Interviewer: The target is a DUF465 domain-containing protein from Wenzhouxiangellaceae.

Target sequence: MSQSVIEKFRKFLSREERERILKREKLHKILKKMRKKQKELEEELAECHDVETASKLRKKIRILQEQRRKGTEMLAELRRLARQAEGGSHQSR

Starting minibinder: SGETEEEAEDRMDREISIAKALIESGEAGLKFVKANRKNATEESLEAFKESQRKIYQKKDPALSDSDIERVLNFVIAMMKQALAQ

Predicted complex (target, then binder):
């Protein structure tokens, strides 16, 4: 049995694909907020003269960097899943 | 050398906006095909494309005019294939 172009159209428009797009949007907005927070902490660190306060700021920045790295990997995975949902046809070059 | 973080965020904003536009205009396109299987002409397809272009030009600042054209050309191509069936 062959798939019609209409069935490809319907798969492309599926509820699952919409949910993945919404998850990508939500995660992307969170990552943007984390980048802005990290920049704020880096600016605080640059003006900081107290050794113990600077050490605490560096720890906060490292945690945020790791969270952002994990979030970026999740976003990349959601993008890959969206491509797989296009079905079994080759992507054109 | 590489893309800055801000440039990557802008690219992702644009990619998400393109994906949403494809879904929304694709839904409208499928609806059009179902309603117009025997009556569609090149003129009616161009009118459909123009109505969709106006929606996205107004609605989404992350989409450039060229992004909108690429999205709508893809949807129109899918619609033409479905109508030829």
């Amino acid at each position: 049995m062959s798939q019609s172009v209409i069935e490809k159209f319907r798969k492309f428009l599926s509820r699952e694909e919409r949910e993945r797009i919404l998850k990508r949007e939500k995660l992307h907005k969170i990552l943007k907020k984390m980048r802005k927070k990290q920049k704020e902490l880096e600016e605080e660190l640059a003006e900081c003269h107290d050794v113990e306060t600077a050490s605490k700021l560096r720890k906060k920045i490292r945690i945020l960097q790791e969270q952002r790295r994990k979030g970026t990997e999740m976003l990349a995975e959601l993008r890959r899943l969206a491509r797989q949902a296009e079905g079994g046809s080759h992507q054109s070059r | 050398s590489g893309e800055t973080e801000e440039e990557a965020e802008d690219r992702m904003d644009r990619e998400i906006s393109i994906a949403k536009a494809l879904i929304e205009s694709g839904e409208a396109g499928l609806k059009f095909v179902k309603a117009n299987r025997k009556n569609a002409t090149e003129e009616s397809l161009e009118a459909f494309k123009e109505s969709q272009r106006k929606i996205y030009q107004k609605k989404d600042p992350a989409l450039s005019d060229s992004d909108i054209e690429r999205v709508l050309n893809f949807v129109i191509a899918m619609m033409k294939q479905a109508l030829a069936q």

Designer: Every structure and every effect on binding here comes from computer prediction, not measurement.

Interviewer: The first trial is K20N. The binder's K20 forms a salt bridge with target E25. What happens?

Designer: Predicted affinity decreases. Asparagine still hydrogen-bonds to target E25, but a neutral amide is probably a poor substitute for lysine's positive charge. The starting design remains the parent.

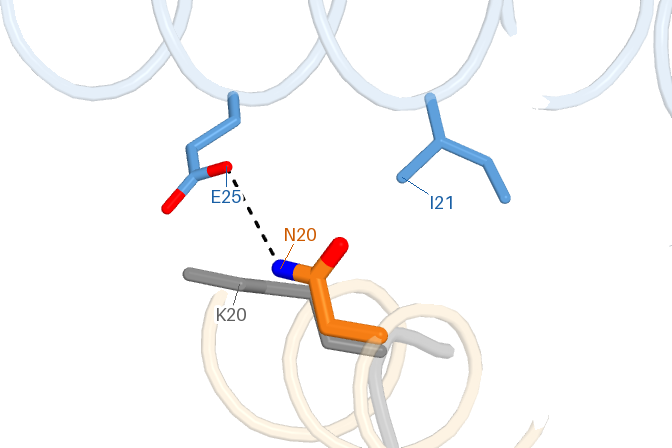
K20N beside target I21 and E25, with the old side chain gray, the new one orange and target residues blue. These views use one predicted model apiece and draw its polar contacts as dashes; the text goes by what most predictions agree on, which may be fewer bonds.

Interviewer: Next come E27Q and K34R. Binder E27 touches target L13 and pairs with R18, while binder K34 sits near the similarly charged target R10.

Designer: Predicted affinity is essentially unchanged, so neither is kept. Q27 retains target L13 without the salt bridge, and R34 finds no lasting partner. That bridge may be dispensable, unless the mutations offset each other.

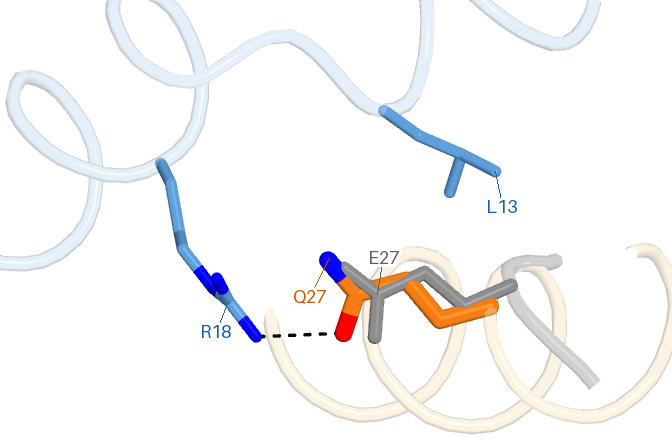
E27Q with target L13 and R18.

Interviewer: What about E5I, L22Q and L30N? Binder E5 lies against target R35 and pairs with R68. Binder L22 touches target F12, and L30 touches target F9 and L13.

Designer: Together they are expected to hurt badly. The binder can no longer be placed reliably, so there are no new contacts to read. Putting amides against a hydrophobic patch is a plausible cause, but no single mutation can be blamed.

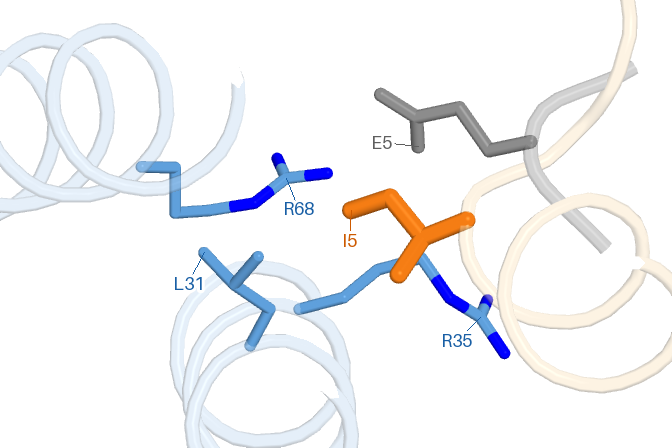
E5I laid onto the parent's pose, with target L31, R35 and R68.

Interviewer: And E15L alone? Binder E15 rests against target R79 and forms a salt bridge with it.

Designer: Predicted affinity decreases. Leucine only grazes target R79 and Q91, which suggests that the acid's attraction to the arginine is worth more than a hydrophobic side chain here.

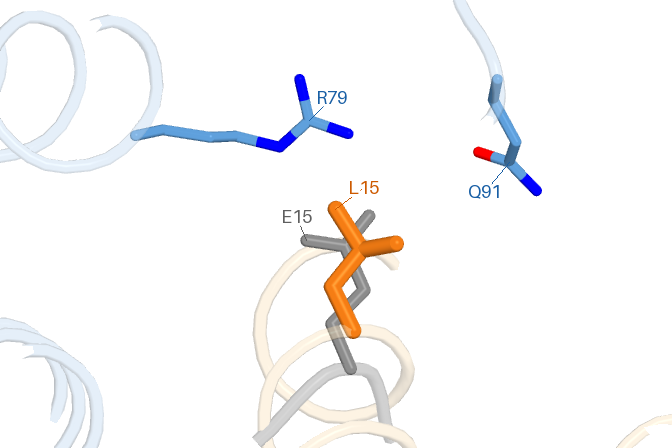
E15L with target R79 and Q91.

Interviewer: Now E9L with L30K. Binder E9 contacts target H28, K32 and R35, with a backbone hydrogen bond to H28 and a salt bridge to R35. Binder L30 covers target F9 and L13.

Designer: Predicted affinity falls sharply, and the docking becomes uncertain. Removing an acid from basic surroundings could be costly, as could putting a charge on a hydrophobic patch. The trial doesn't separate them.

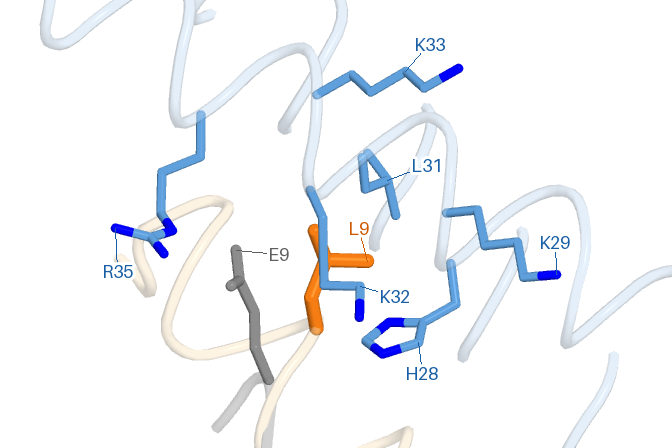
E9L laid onto the parent's pose, with target H28, K29, L31, K32, K33 and R35.

Interviewer: How about E15D and I16L? Binder E15 pairs with target R79, and I16 sits against target E25 and H28.

Designer: The pair is expected to hurt. D15 keeps the salt bridge but loses the packing against target R79, while L16 adds target R24 to its neighbours. Aspartate may be too short, or leucine's shape may fit less well.

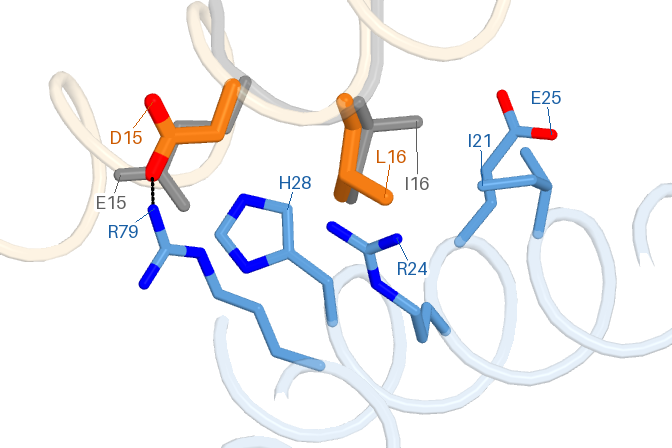
I16L and E15D with target I21, R24, E25, H28 and R79.

Interviewer: Then L30I and Q85E. Binder L30 touches target F9 and L13, and the terminal Q85 just brushes target V5.

Designer: The prediction stays about level, and the parent stands. I30 keeps target F9 but loses L13, E85 meets target S2, and binder A82 now touches target V5. Position 30 seems to tolerate a similar hydrophobic residue.

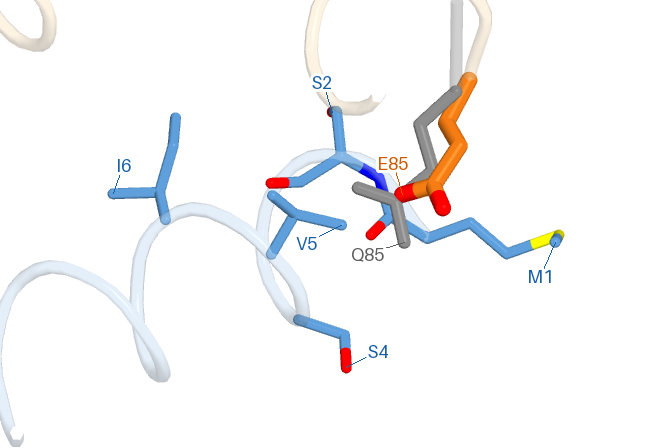
Q85E with target M1, S2, S4, V5 and I6.

Interviewer: What does Q81E do? Binder Q81, on the third helix, leans on target V5.

Designer: It makes no real difference to predicted affinity and isn't kept. Glutamate touches the same valine, probably because it has nearly the same shape as glutamine.

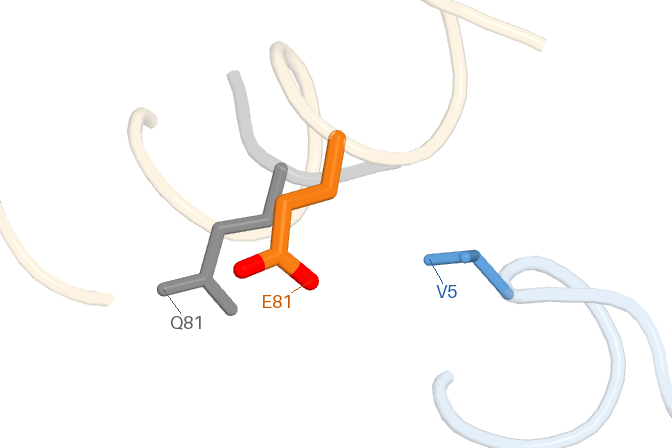
Q81E with target V5.

Interviewer: Next are E5Q and I23Y. Binder E5 contacts target R35 and pairs with R68. Binder I23 nestles among target F12, L13, R18 and I21.

Designer: Predicted affinity increases, and this becomes the parent. Q5 lies against target R68 and hydrogen-bonds to its backbone and to T72. Y23 touches target L13, R18 and I21 and hydrogen-bonds to the L13 backbone.

The binder's acids also rearrange: E9 gives up its packing but gains a salt bridge to target R68, D10 pairs with target R35, and E6 touches that arginine too. The new polar bonds plausibly explain the gain, though neither mutation can claim it alone.

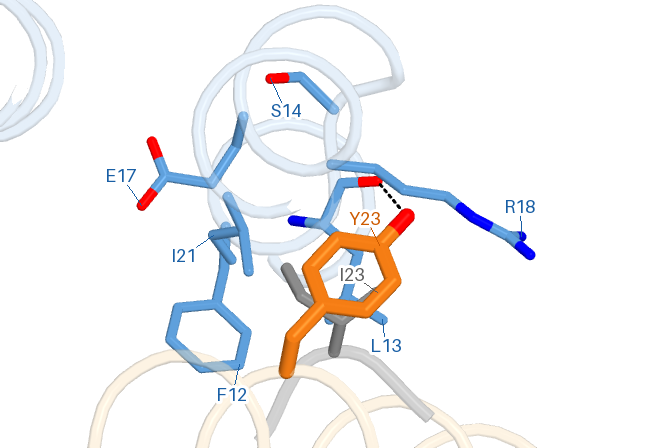
I23Y with target F12, L13, S14, E17, R18 and I21.

Interviewer: On that parent, what about Q5S and M12F? Binder Q5 bonds to target R68 and T72, and M12 now lies against target T72, L75 and A76.

Designer: Predicted affinity drops steeply. Serine hardly reaches target R68 and loses the hydrogen bonds. Phenylalanine keeps methionine's neighbours and adds target R79, while binder R11 comes near that same positive charge. Serine's short reach is a likely cost, and the rigid ring may also fit poorly.

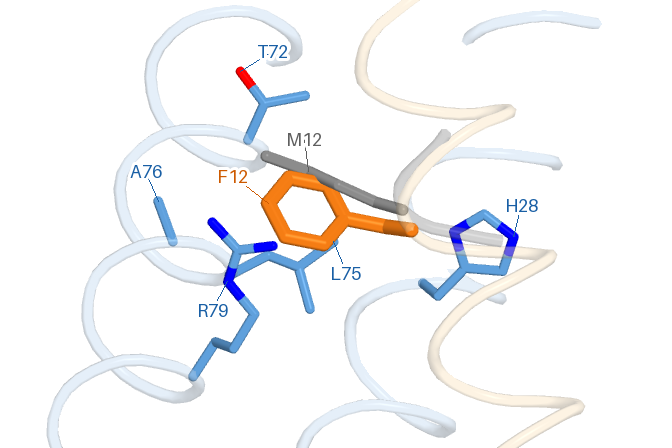
M12F with target H28, T72, L75, A76 and R79.

Interviewer: And E9A with K34D? Binder E9 bridges to target R35 and R68, and K34 now touches target I6.

Designer: These are expected to hurt severely, and no dependable binding arrangement emerges. Alanine cannot pair with arginine, so I suspect the loss of E9, although an aspartate near target I6 may contribute.

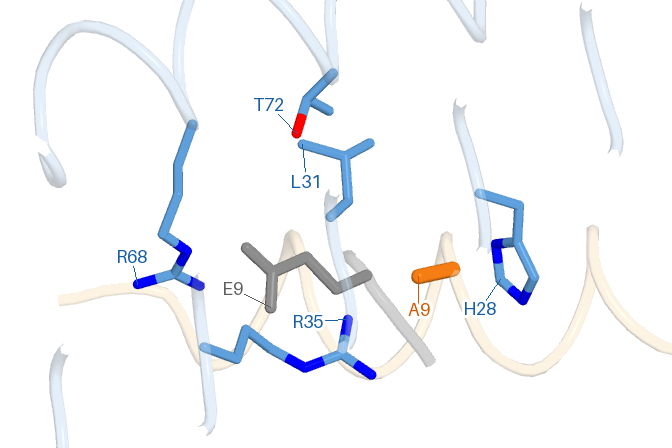
E9A with target H28, L31, R35, R68 and T72.

Interviewer: Take M12I, E15R and I16V. Binder M12 touches target T72, L75 and A76, E15 pairs with target R79, and I16 touches target R24, E25 and H28.

Designer: There is a large decrease in predicted affinity. R15 puts a positive charge against target R79. I12 loses target A76, V16 loses target R24, and binder A19 leaves target I21. Repulsion and thinner packing probably add up.

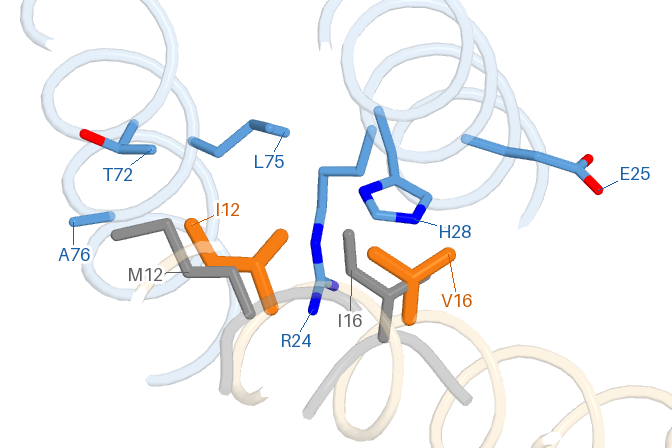
M12I and I16V with target R24, E25, H28, T72, L75 and A76.

Interviewer: What of E15M, L30I and A82L? Binder E15 pairs with target R79, L30 covers target F9 and L13, and A82 skims target V5 and F9.

Designer: Predicted affinity decreases greatly. M15 touches target R79 without a salt bridge, I30 keeps only target F9, and L82 meets target I6. Since L30I was tolerated in an earlier combination and E15L was expected to hurt alone, the missing acid is the leading suspect.

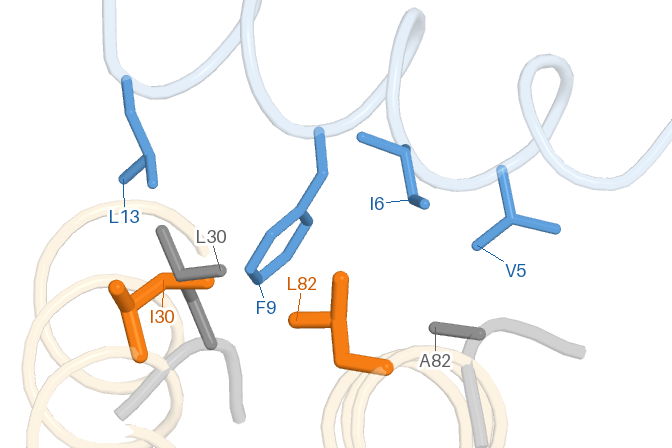
L30I and A82L with target V5, I6, F9 and L13.

Interviewer: Now E9S, D10K and Q81V. Binder E9 pairs with target R35 and R68, D10 pairs with target R35, and Q81 has no consistent partner in this parent.

Designer: They are expected to hurt a great deal. S9 makes only a backbone hydrogen bond to target H28, K10 has no regular contact, and V81 touches target V5. Binder Q5 also loses target R68. Stripping away the acids that face these arginines likely loosens this end of the helix.

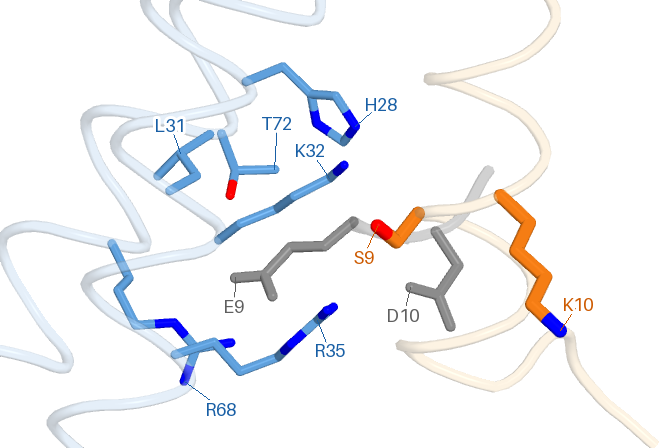
E9S and D10K with target H28, L31, K32, R35, R68 and T72.

Interviewer: How do I16R and M79D fare? Binder I16 rests on target R24, E25 and H28, and binder M79 on target F9.

Designer: Predicted affinity plunges, and the binder's position is unresolved. Each mutation puts a charge where a hydrophobic side chain was packed, so either could be responsible.

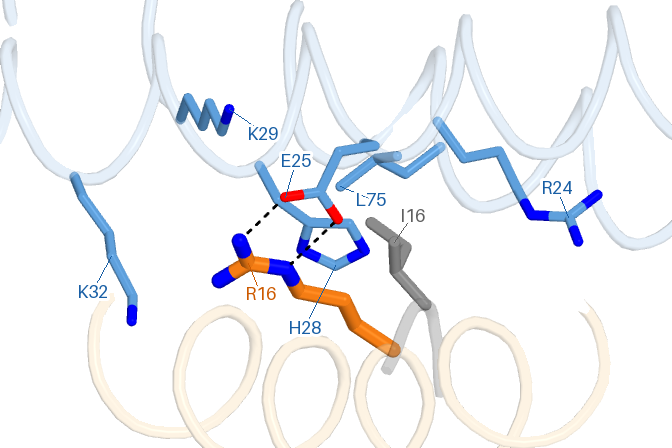
I16R laid onto the parent's pose, with target R24, E25, H28, K29, K32 and L75.

Interviewer: What about L22R by itself? Binder L22 lies against target F12.

Designer: It is expected to help, and it joins the parent. Arginine keeps the contact with target F12 and adds a salt bridge to target E86, while binder Y23 gains a hydrogen bond to the target's S14 backbone. The long side chain seems to stand in for leucine while carrying its charge out to the acid.

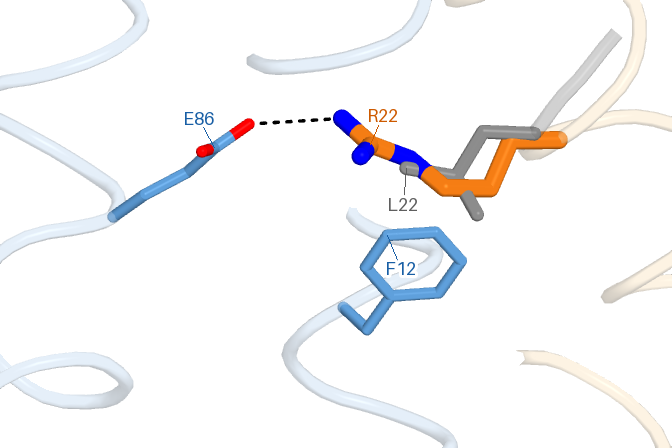
L22R with target F12 and E86.

Interviewer: Then M12Q, G26L and A82W. Binder M12 touches target T72, L75 and A76. Binder G26 scarcely meets target F9 and L13, and A82 only brushes target V5 and I6.

Designer: Predicted affinity increases, and all three are carried forward. L26 sits against target F9, F12 and L13, and W82 against target F9. Q12 touches target T72 and L75 and hydrogen-bonds to the T72 backbone. Binder Y23 loses its bond to target S14, and binder E27 leaves target L13. Fuller coverage of the hydrophobic patch is a plausible reason, but the individual contributions are unknown.

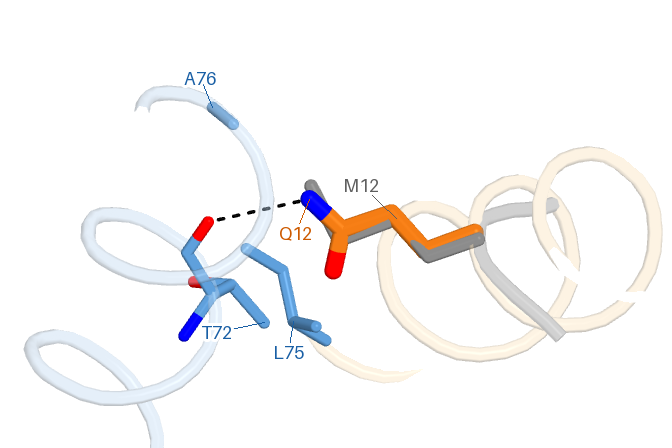
M12Q with target T72, L75 and A76.

Interviewer: And I16V, Q81H and Q85M? Binder I16 contacts target R24, E25, H28 and L75, Q81 grazes target V5, and Q85 touches target S2.

Designer: Predicted affinity decreases, so the parent stays. H81 touches target V5, and M85 spreads over target S2, V5 and I6. But V16 loses target H28 and L75, and binder E9 loses its backbone bond to H28. Packing lost mid-helix may outweigh contacts gained at the tail.

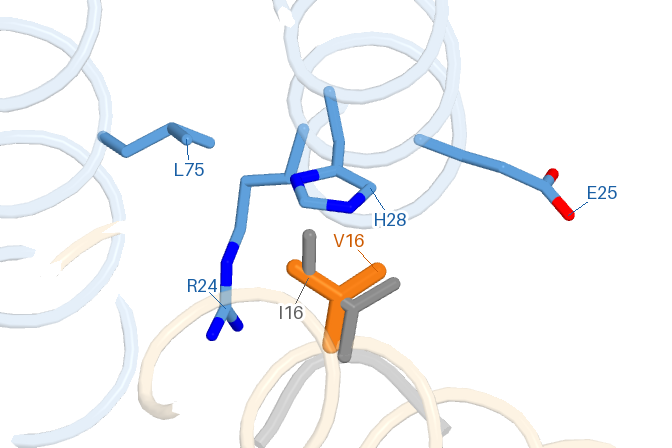
I16V with target R24, E25, H28 and L75.

Interviewer: Which design comes out best overall?

Designer: The one carrying E5Q, M12Q, L22R, I23Y, G26L and A82W. Its predicted affinity is far higher than the starting design's, and its interface is modelled with confidence.

Final sequence: SGETQEEAEDRQDREISIAKARYESLEAGLKFVKANRKNATEESLEAFKESQRKIYQKKDPALSDSDIERVLNFVIAMMKQWLAQ

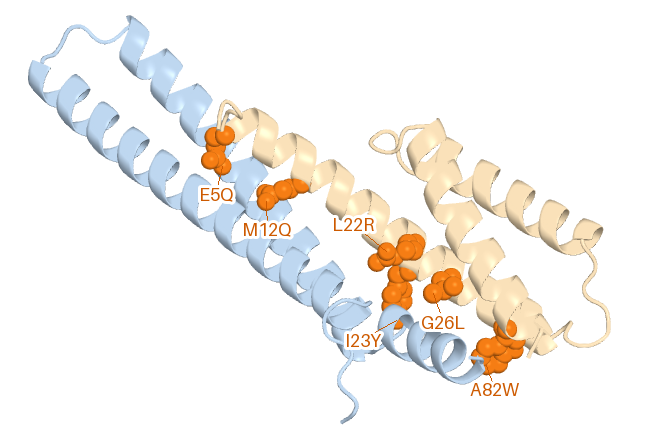
The whole final complex, with the target pale blue, the binder pale orange and side chains that differ from the start as orange spheres.

Interviewer: What does this target want from a binder?

Designer: The predictions favor acids along the binder's first helix, facing the target's arginines: E6, E9 and D10 toward target R35 and R68, and E15 toward target R79. They favor positive charge where a target acid is in reach, with binder K20 at target E25 and binder R22 at target E86.

They also favor hydrophobic cover for target F9, F12 and L13, supplied by binder L26, L30, F74, M78 and W82. Binder Y23 combines packing with a hydrogen bond to the target's backbone, as do the glutamines at 5 and 12. Binder position 16 does best as isoleucine, against target R24, E25, H28 and L75. Much of this rests on combined mutations, so it is firmest for E15, K20 and R22, whose positions were changed singly.

The predictions argue against replacing binder E9 or E15, removing the charge at 20, shrinking 5 or 16, and putting polar or charged side chains at 30 or 79. Extra contacts at the binder's tail, at 81 and 85, show no sign of compensating for losses along the first helix.